Interviewer: The starting design is a 73-residue minibinder against a type II toxin-antitoxin system RelE family toxin from Herbaspirillum huttiense.

Target: MYKLRIEKDAQADIKNLIAEGGKARADAFKIVAFLEELKGNRLWLEELLTRKFEHERFDVDRFLEYWNQGLDIWRLKVFEFVSARNRSYPLPLRVIYCYDQQSLAFRVLAVCKRDFDYQPDHEQTKRICSLYDSLGLPKHVTSGSRGTRH

Starting design: MDKYYRRIAKRAVKEVIKEHGLENEGIDVDQLTDAGYLLVLAALRRNPNATDEELTEVVRDFVMWFLGLDDDQ

The two are predicted to dock like this:
């Protein structure tokens, strides 16, 4: 029932990581493979809206900095099992997504390196916000940030 | 076995390249095969009973996307 769509900006992110080569390329391929697996898994797709959902293969939570700006944006960490250590480790990438109720689709907005930090002036932060707005998705009311100057 | 599924991925990559006349474009078949293999494994985790034809199609779709040969969604 739920669809998974990778927006053009996120597709470009993936292609740029592949173009970097080396580990970035290997990790980007693992993200692509995980997203392929995810789109066919109804139970996992349903958990993409569950705060602090943890699984051996991935975890998700709201991206709080966006949420505090009224944007219902989430982040997904994909885990890789490392047999030499008998442990799973998160890939150094984050999948940034939202849910579009009108199309019943999860929309991947960006694929970022783990060191991406929300900074209002940063071009990547602005790009993600602009894409969310261009999709016409609702913004929720936030306490204390509405119209207030600091 | 990983050699069997890697061969499925490699064949799918080469099929797309040949079908679109891209043999002389310097495409890194080994790179695309590595990615295709990961996709075969993902498809098998989704459906352990996936047929070789279904696995081939997953890899072909990826190669089409990566090479810019599909229509955009």
């Amino acid at each position: 029932m739920y669809k998974l769509r990778i927006e053009k900006d996120a597709q470009a992110d993936i292609k740029n990581l592949i173009a970097e080569g080396g580990k970035a390329r290997a990790d980007a391929f693992k993200i692509v493979a995980f997203l392929e697996e995810l789109k066919g898994n109804r139970l996992w797709l349903e958990e993409l809206l569950t705060r602090k959902f943890e699984h051996e293969r991935f975890d998700v939570d709201r991206f709080l900095e966006y949420w505090n700006q009224g944007l219902d944006i989430w982040r997904l960490k994909v885990f890789e099992f490392v047999s030499a250590r008998n442990r799973s480790y998160p890939l150094p990438l984050r999948v940034i997504y939202c849910y579009d109720q009108q199309s019943l689709a999860f929309r991947v907005l960006a694929v970022c390196k783990r060191d991406f930090d929300y900074q209002p002036d940063h071009e990547q932060t602005k790009r993600i916000c602009s894409l969310y707005d261009s999709l016409g998705l609702p913004k929720h009311v936030t306490s204390g940030s509405r119209g207030t100057r600091h | 076995m990983d050699k069997y599924y890697r061969r499925i991925a490699k064949r799918a990559v080469k099929e797309v390249i040949k079908e679109h006349g891209l043999e002389n474009e310097g495409i890194d078949v080994d790179q695309l095969t590595d990615a295709g293999y990961l996709l075969v494994l993902a498809a098998l985790r989704r459906n352990p009973n996936a047929t070789d034809e279904e696995l081939t199609e997953v890899v072909r779709d990826f190669v089409m996307w990566f090479l810019g040969l599909d229509d955009d969604q």

How does it sit?

Designer: Every structure and binding outcome here is computed, not measured. The binder's second and third helices lie against a mostly helical face of the target. Binder Ala35, Leu38, Leu39, Ala42 and Phe62 cover a nonpolar patch formed by target Phe29, Val32 and Ala33. On one flank, binder Arg45 and Arg46 pair with target glutamates; on the other, binder Trp65 and Phe66 meet the target helix carrying Gln11 and Ile18. Each variant is compared with the baseline, the best design so far.

Interviewer: What does R46H+F62N do to the binder?

Designer: Predicted binding is reduced, so the baseline stays. Arg46 forms a salt bridge with target Glu36 and hydrogen-bonds to its backbone, while Phe62 covers target Phe29 and Val32. Histidine is shorter and mostly neutral, and asparagine is polar, so either could hurt, but the variant cannot be placed reliably.

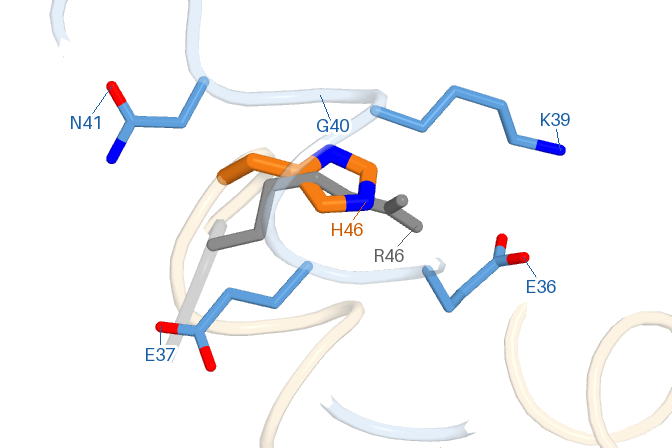
R46H near target Glu36 and Gly40, with the old side chain gray, the new one orange and target residues blue. Throughout, dashed lines are the polar contacts of just the one model drawn; only those that persist from model to model count as bonds in the text.

Interviewer: And L38E?

Designer: It ranks far worse. Leu38, in the second helix, rests against target Phe29 and Lys30. The new contacts are uncertain, but burying a charge beside an aromatic ring probably costs more than any attraction to the lysine repays.

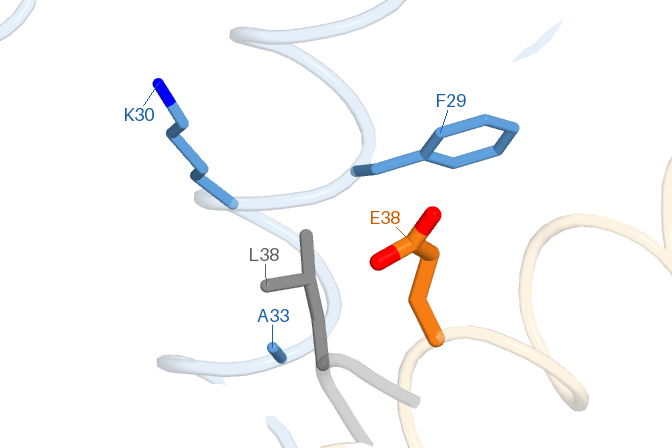
L38E beside target Phe29, Lys30 and Ala33.

Interviewer: What about D61E+F66Y, in the third helix?

Designer: Predicted affinity rises, and this becomes the baseline. Tyr66 touches target Ile18 as phenylalanine does, and position 61 has no lasting target contact with either side chain. Tyrosine keeps the ring and adds a hydroxyl that may suit a partly exposed edge, but the contacts don't show which substitution helps.

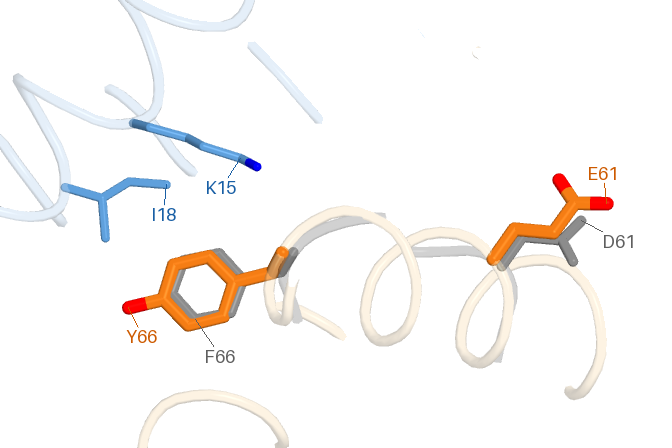
F66Y and D61E, with target Lys15 and Ile18.

Interviewer: How does R45E+F62N fare?

Designer: Predicted affinity falls sharply. Arg45 forms a salt bridge with target Glu37, which glutamate would probably repel, even with target Arg57 nearby. Asparagine again takes the Phe62 ring off the nonpolar patch. No dependable arrangement emerges, so both explanations are inferences.

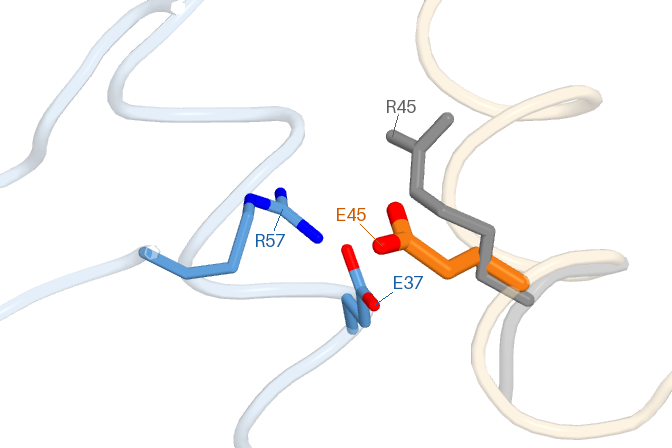
R45E overlaid on the earlier design's pose, with target Glu37 and Arg57.

Interviewer: And Q31A+L38A+F62M+Y66A?

Designer: It underperforms badly in silico, with no clear placement. In the baseline, Gln31, Leu38 and Phe62 all touch target Phe29, and Tyr66 meets target Ile18. Three alanines and a flexible methionine probably leave these surfaces poorly covered, though no single substitution can be blamed.

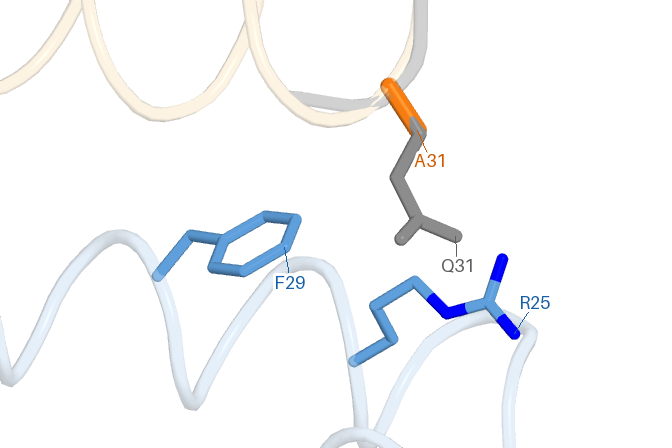
Q31A overlaid on the earlier design's pose, with target Arg25 and Phe29.

Interviewer: What happens with Q31D+L39N?

Designer: Predicted binding is greatly reduced. Gln31 lies against target Arg25 and Phe29, and Leu39 against target Val32, Ala33 and Glu36. Aspartate might attract the arginine, but both replacements bring polar groups to largely nonpolar surface. That is a plausible cost, although the new geometry is unresolved.

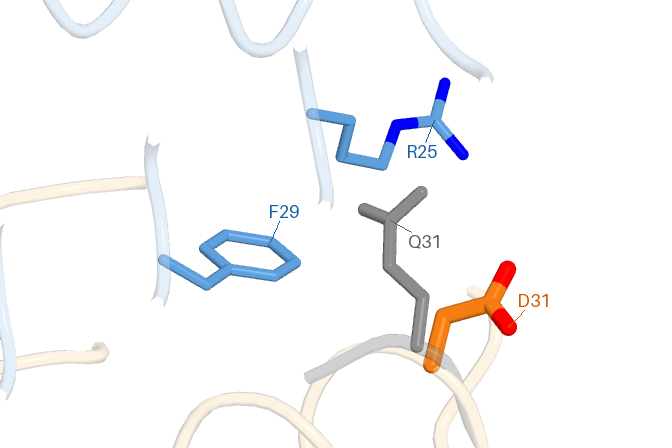
Q31D superimposed on the earlier design's pose, beside target Arg25 and Phe29.

Interviewer: What about W65Y?

Designer: Predicted affinity decreases steeply. Trp65 spans target Gln11, Ile14 and Lys15, with a hydrogen bond to Gln11 and a backbone hydrogen bond to Lys15. The tyrosine variant has no trustworthy placement. An aromatic ring alone seems insufficient; the indole's size and hydrogen-bond geometry probably matter.

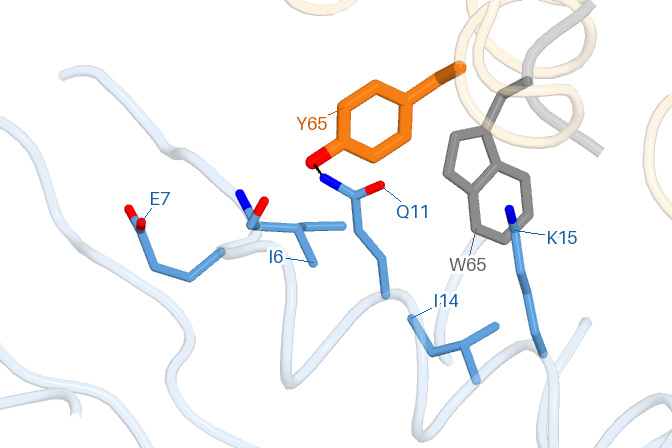
W65Y with target Gln11, Ile14 and Lys15.

Interviewer: And A35W+F62V?

Designer: Predicted binding is essentially unchanged, so the baseline holds. Where Ala35 touches only target Phe29, Trp35 also reaches target Ile18 and Val32 and hydrogen-bonds to the Phe29 backbone. Binder position 62 trades Phe29 and Val32 for target Glu36, which binder Val58 no longer touches. A larger side chain on one helix may compensate for a smaller one on the other.

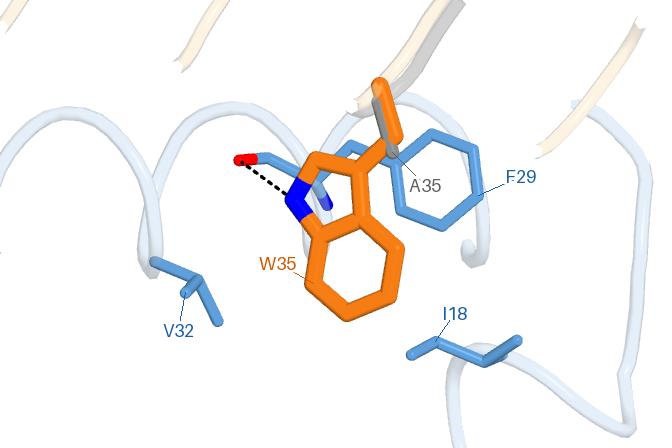
A35W among target Ile18, Phe29 and Val32.

Interviewer: How does R45Y+Y66E compare?

Designer: It ranks far worse, and its contacts cannot be read with confidence. Tyrosine cannot reproduce the Arg45 salt bridge to target Glu37, and glutamate replaces the ring against target Ile18 with a charge. Either could account for the loss.

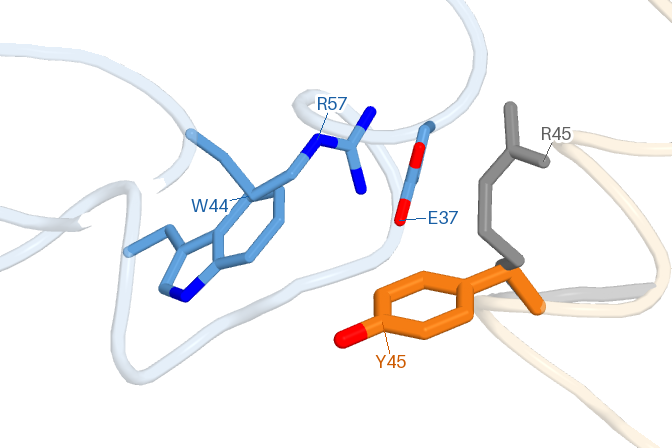
R45Y overlaid on the earlier design's pose, with target Glu37, Trp44 and Arg57.

Interviewer: And L38Q+R45Y?

Designer: Predicted affinity falls a long way. Glutamine puts a polar amide where Leu38 meets target Phe29 and Lys30, while the positive charge facing target Glu37 disappears. Both may contribute, though how this variant sits is uncertain.

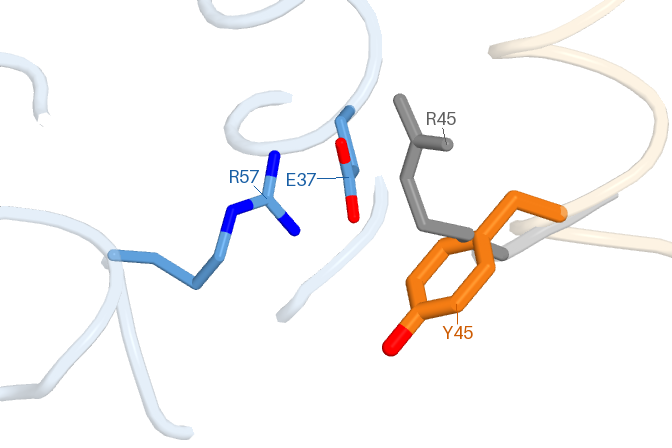
R45Y beside target Glu37 and Arg57.

Interviewer: What does L55M do?

Designer: It outperforms the baseline in silico and is carried forward. Neither leucine nor methionine at this third-helix position consistently touches the target, so contacts don't explain the gain. A change in the binder's own packing is one possibility.

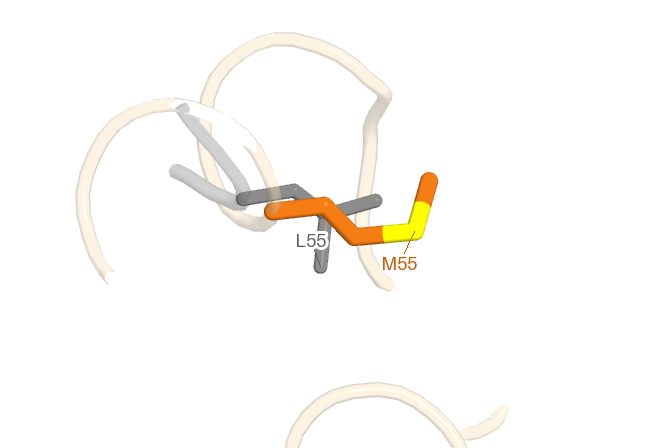
L55M, with no target residue close enough to be drawn.

Interviewer: What about L38R+R45Y?

Designer: Predicted binding is strongly reduced, with no settled arrangement. Arginine at 38 would replace leucine's nonpolar contact with a positive charge beside target Lys30, and position 45 again loses its pairing with target Glu37.

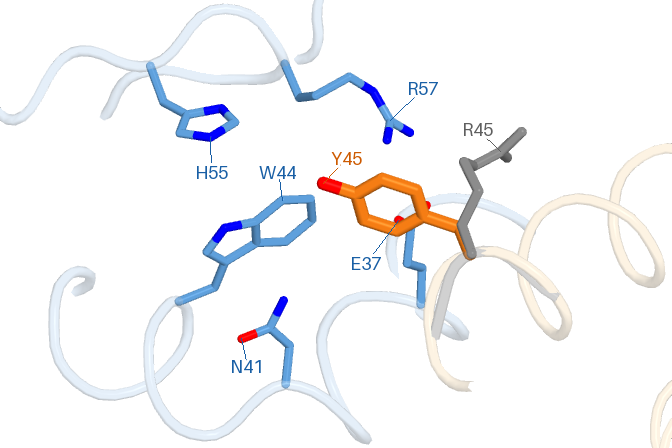
R45Y superimposed on the earlier design's pose, near target Glu37, Asn41 and Arg57.

Interviewer: And L38I+R45T?

Designer: This underperforms by a wide margin in silico. Isoleucine stays nonpolar but branches nearer the backbone, so it may fit target Phe29 less well, and threonine is probably too short to reach target Glu37. The new contacts are unknown, and since Arg45 has changed only alongside other positions, its share is unclear.

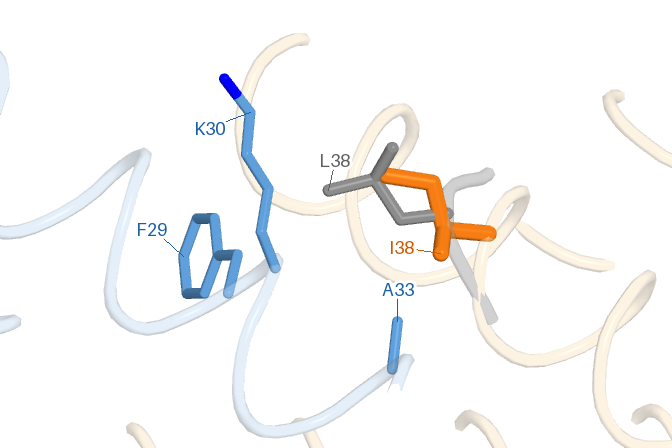
L38I with target Phe29, Lys30 and Ala33.

Interviewer: How does E25A+Q31V do?

Designer: Predicted affinity increases, and both substitutions join the baseline. Val31 keeps glutamine's contacts with target Arg25 and Phe29, and its nonpolar surface may better suit the ring and the arginine's hydrocarbon stem. Binder position 25, in a loop, has no persistent target contact before or after, but it could still contribute.

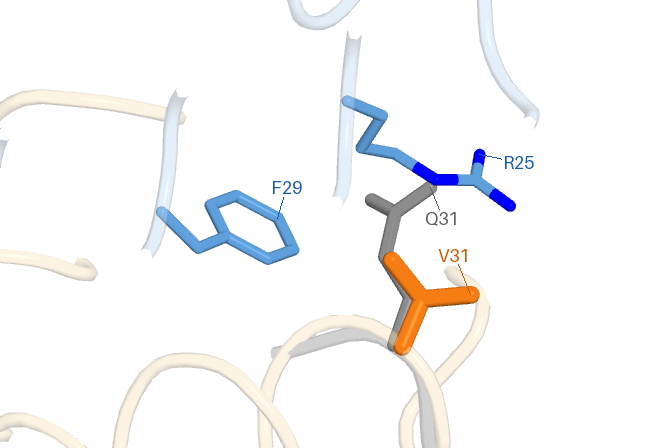
Q31V beside target Arg25 and Phe29.

Interviewer: And K18R?

Designer: It ranks about the same and is not kept. This position in the binder's first helix stays positive, and neither side chain engages the target consistently.

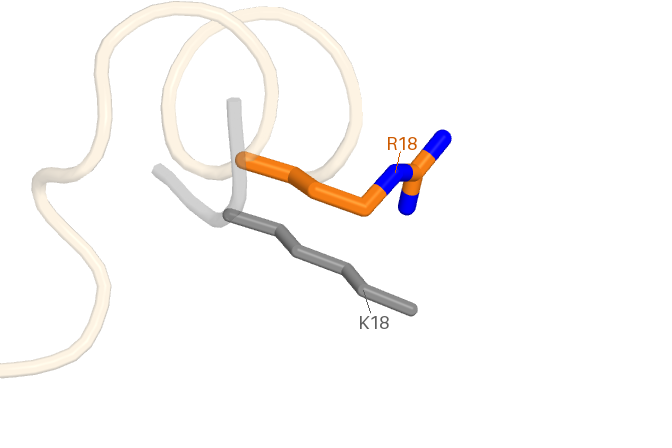
K18R, with no target residue near enough to show.

Interviewer: What about M55L+Y66F?

Designer: Predicted affinity decreases greatly, so Met55 and Tyr66 stay. Phe66 still touches target Ile18, and position 55 remains outside the interface, so the contacts don't explain it. The result agrees with the earlier gains that these reversions undo, without separating their effects.

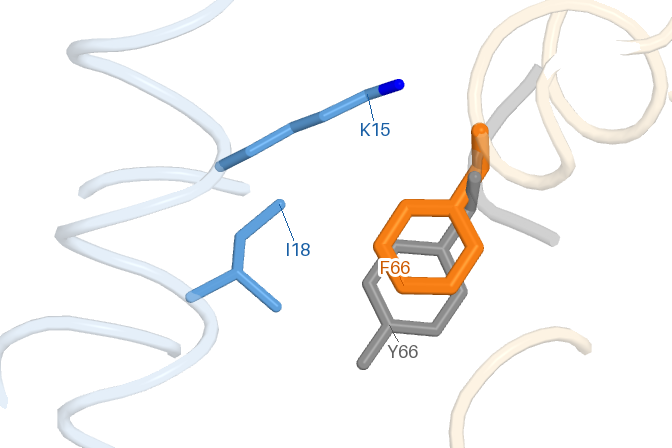
Y66F with target Lys15 and Ile18.

Interviewer: And A9G+K18R+T56A+L69V?

Designer: Predicted binding is improved, making this the baseline. None of these binder positions holds a regular target contact before or after: 9 and 18 are in the first helix, 56 in the third and 69 in a loop. Elsewhere, binder Leu39 loses target Val32, Arg45 loses its salt bridge to target Glu37, and Arg46 comes near the like charge of target Lys39. Those shifts don't explain the gain, and no one substitution can be credited.

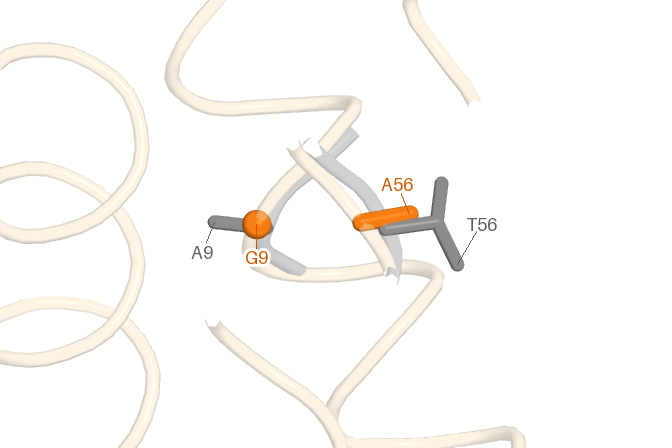
A9G and T56A, with no target residue close enough to appear.

Interviewer: Which design is best overall?

Designer: That one, which ranks far better than the start and has a confidently predicted interface. It carries A9G+K18R+E25A+Q31V+L55M+T56A+D61E+F66Y+L69V.

Final design: MDKYYRRIGKRAVKEVIREHGLENAGIDVDVLTDAGYLLVLAALRRNPNATDEEMAEVVREFVMWYLGVDDDQ

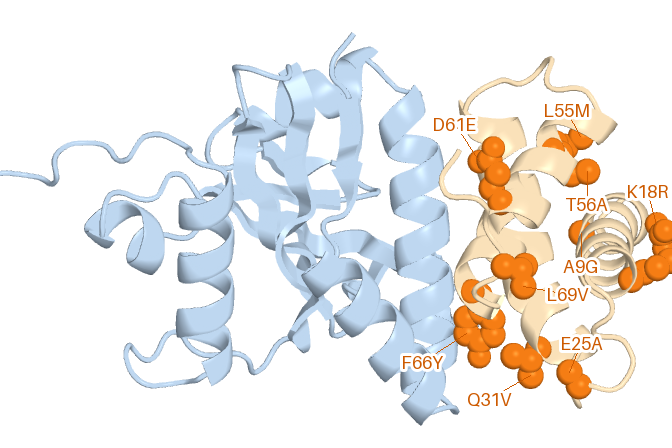
The whole final complex, with the target pale blue, the binder pale orange and side chains that differ from the start as orange spheres.

Interviewer: What does this target want from a binder?

Designer: The predictions favor nonpolar cover over target Phe29, Val32 and Ala33, supplied by binder Val31, Ala35, Leu38, Leu39, Ala42 and Phe62. A smaller residue at 62 is tolerated when paired with tryptophan at 35. On one flank they favor Trp65 against target Gln11, Ile14 and Lys15, with Tyr66 on target Ile18. On the other they favor Arg46 paired with target Glu36 and Arg45 against target Glu37, although that evidence comes from combined substitutions and the Arg45 salt bridge appears dispensable. Away from the interface, binder Met55 is preferred.

The clearest things to avoid are glutamate at binder position 38 and tyrosine at 65. With less certainty, the predictions also argue against polar residues at 38, 39 or 62, and against trimming several interface side chains at once.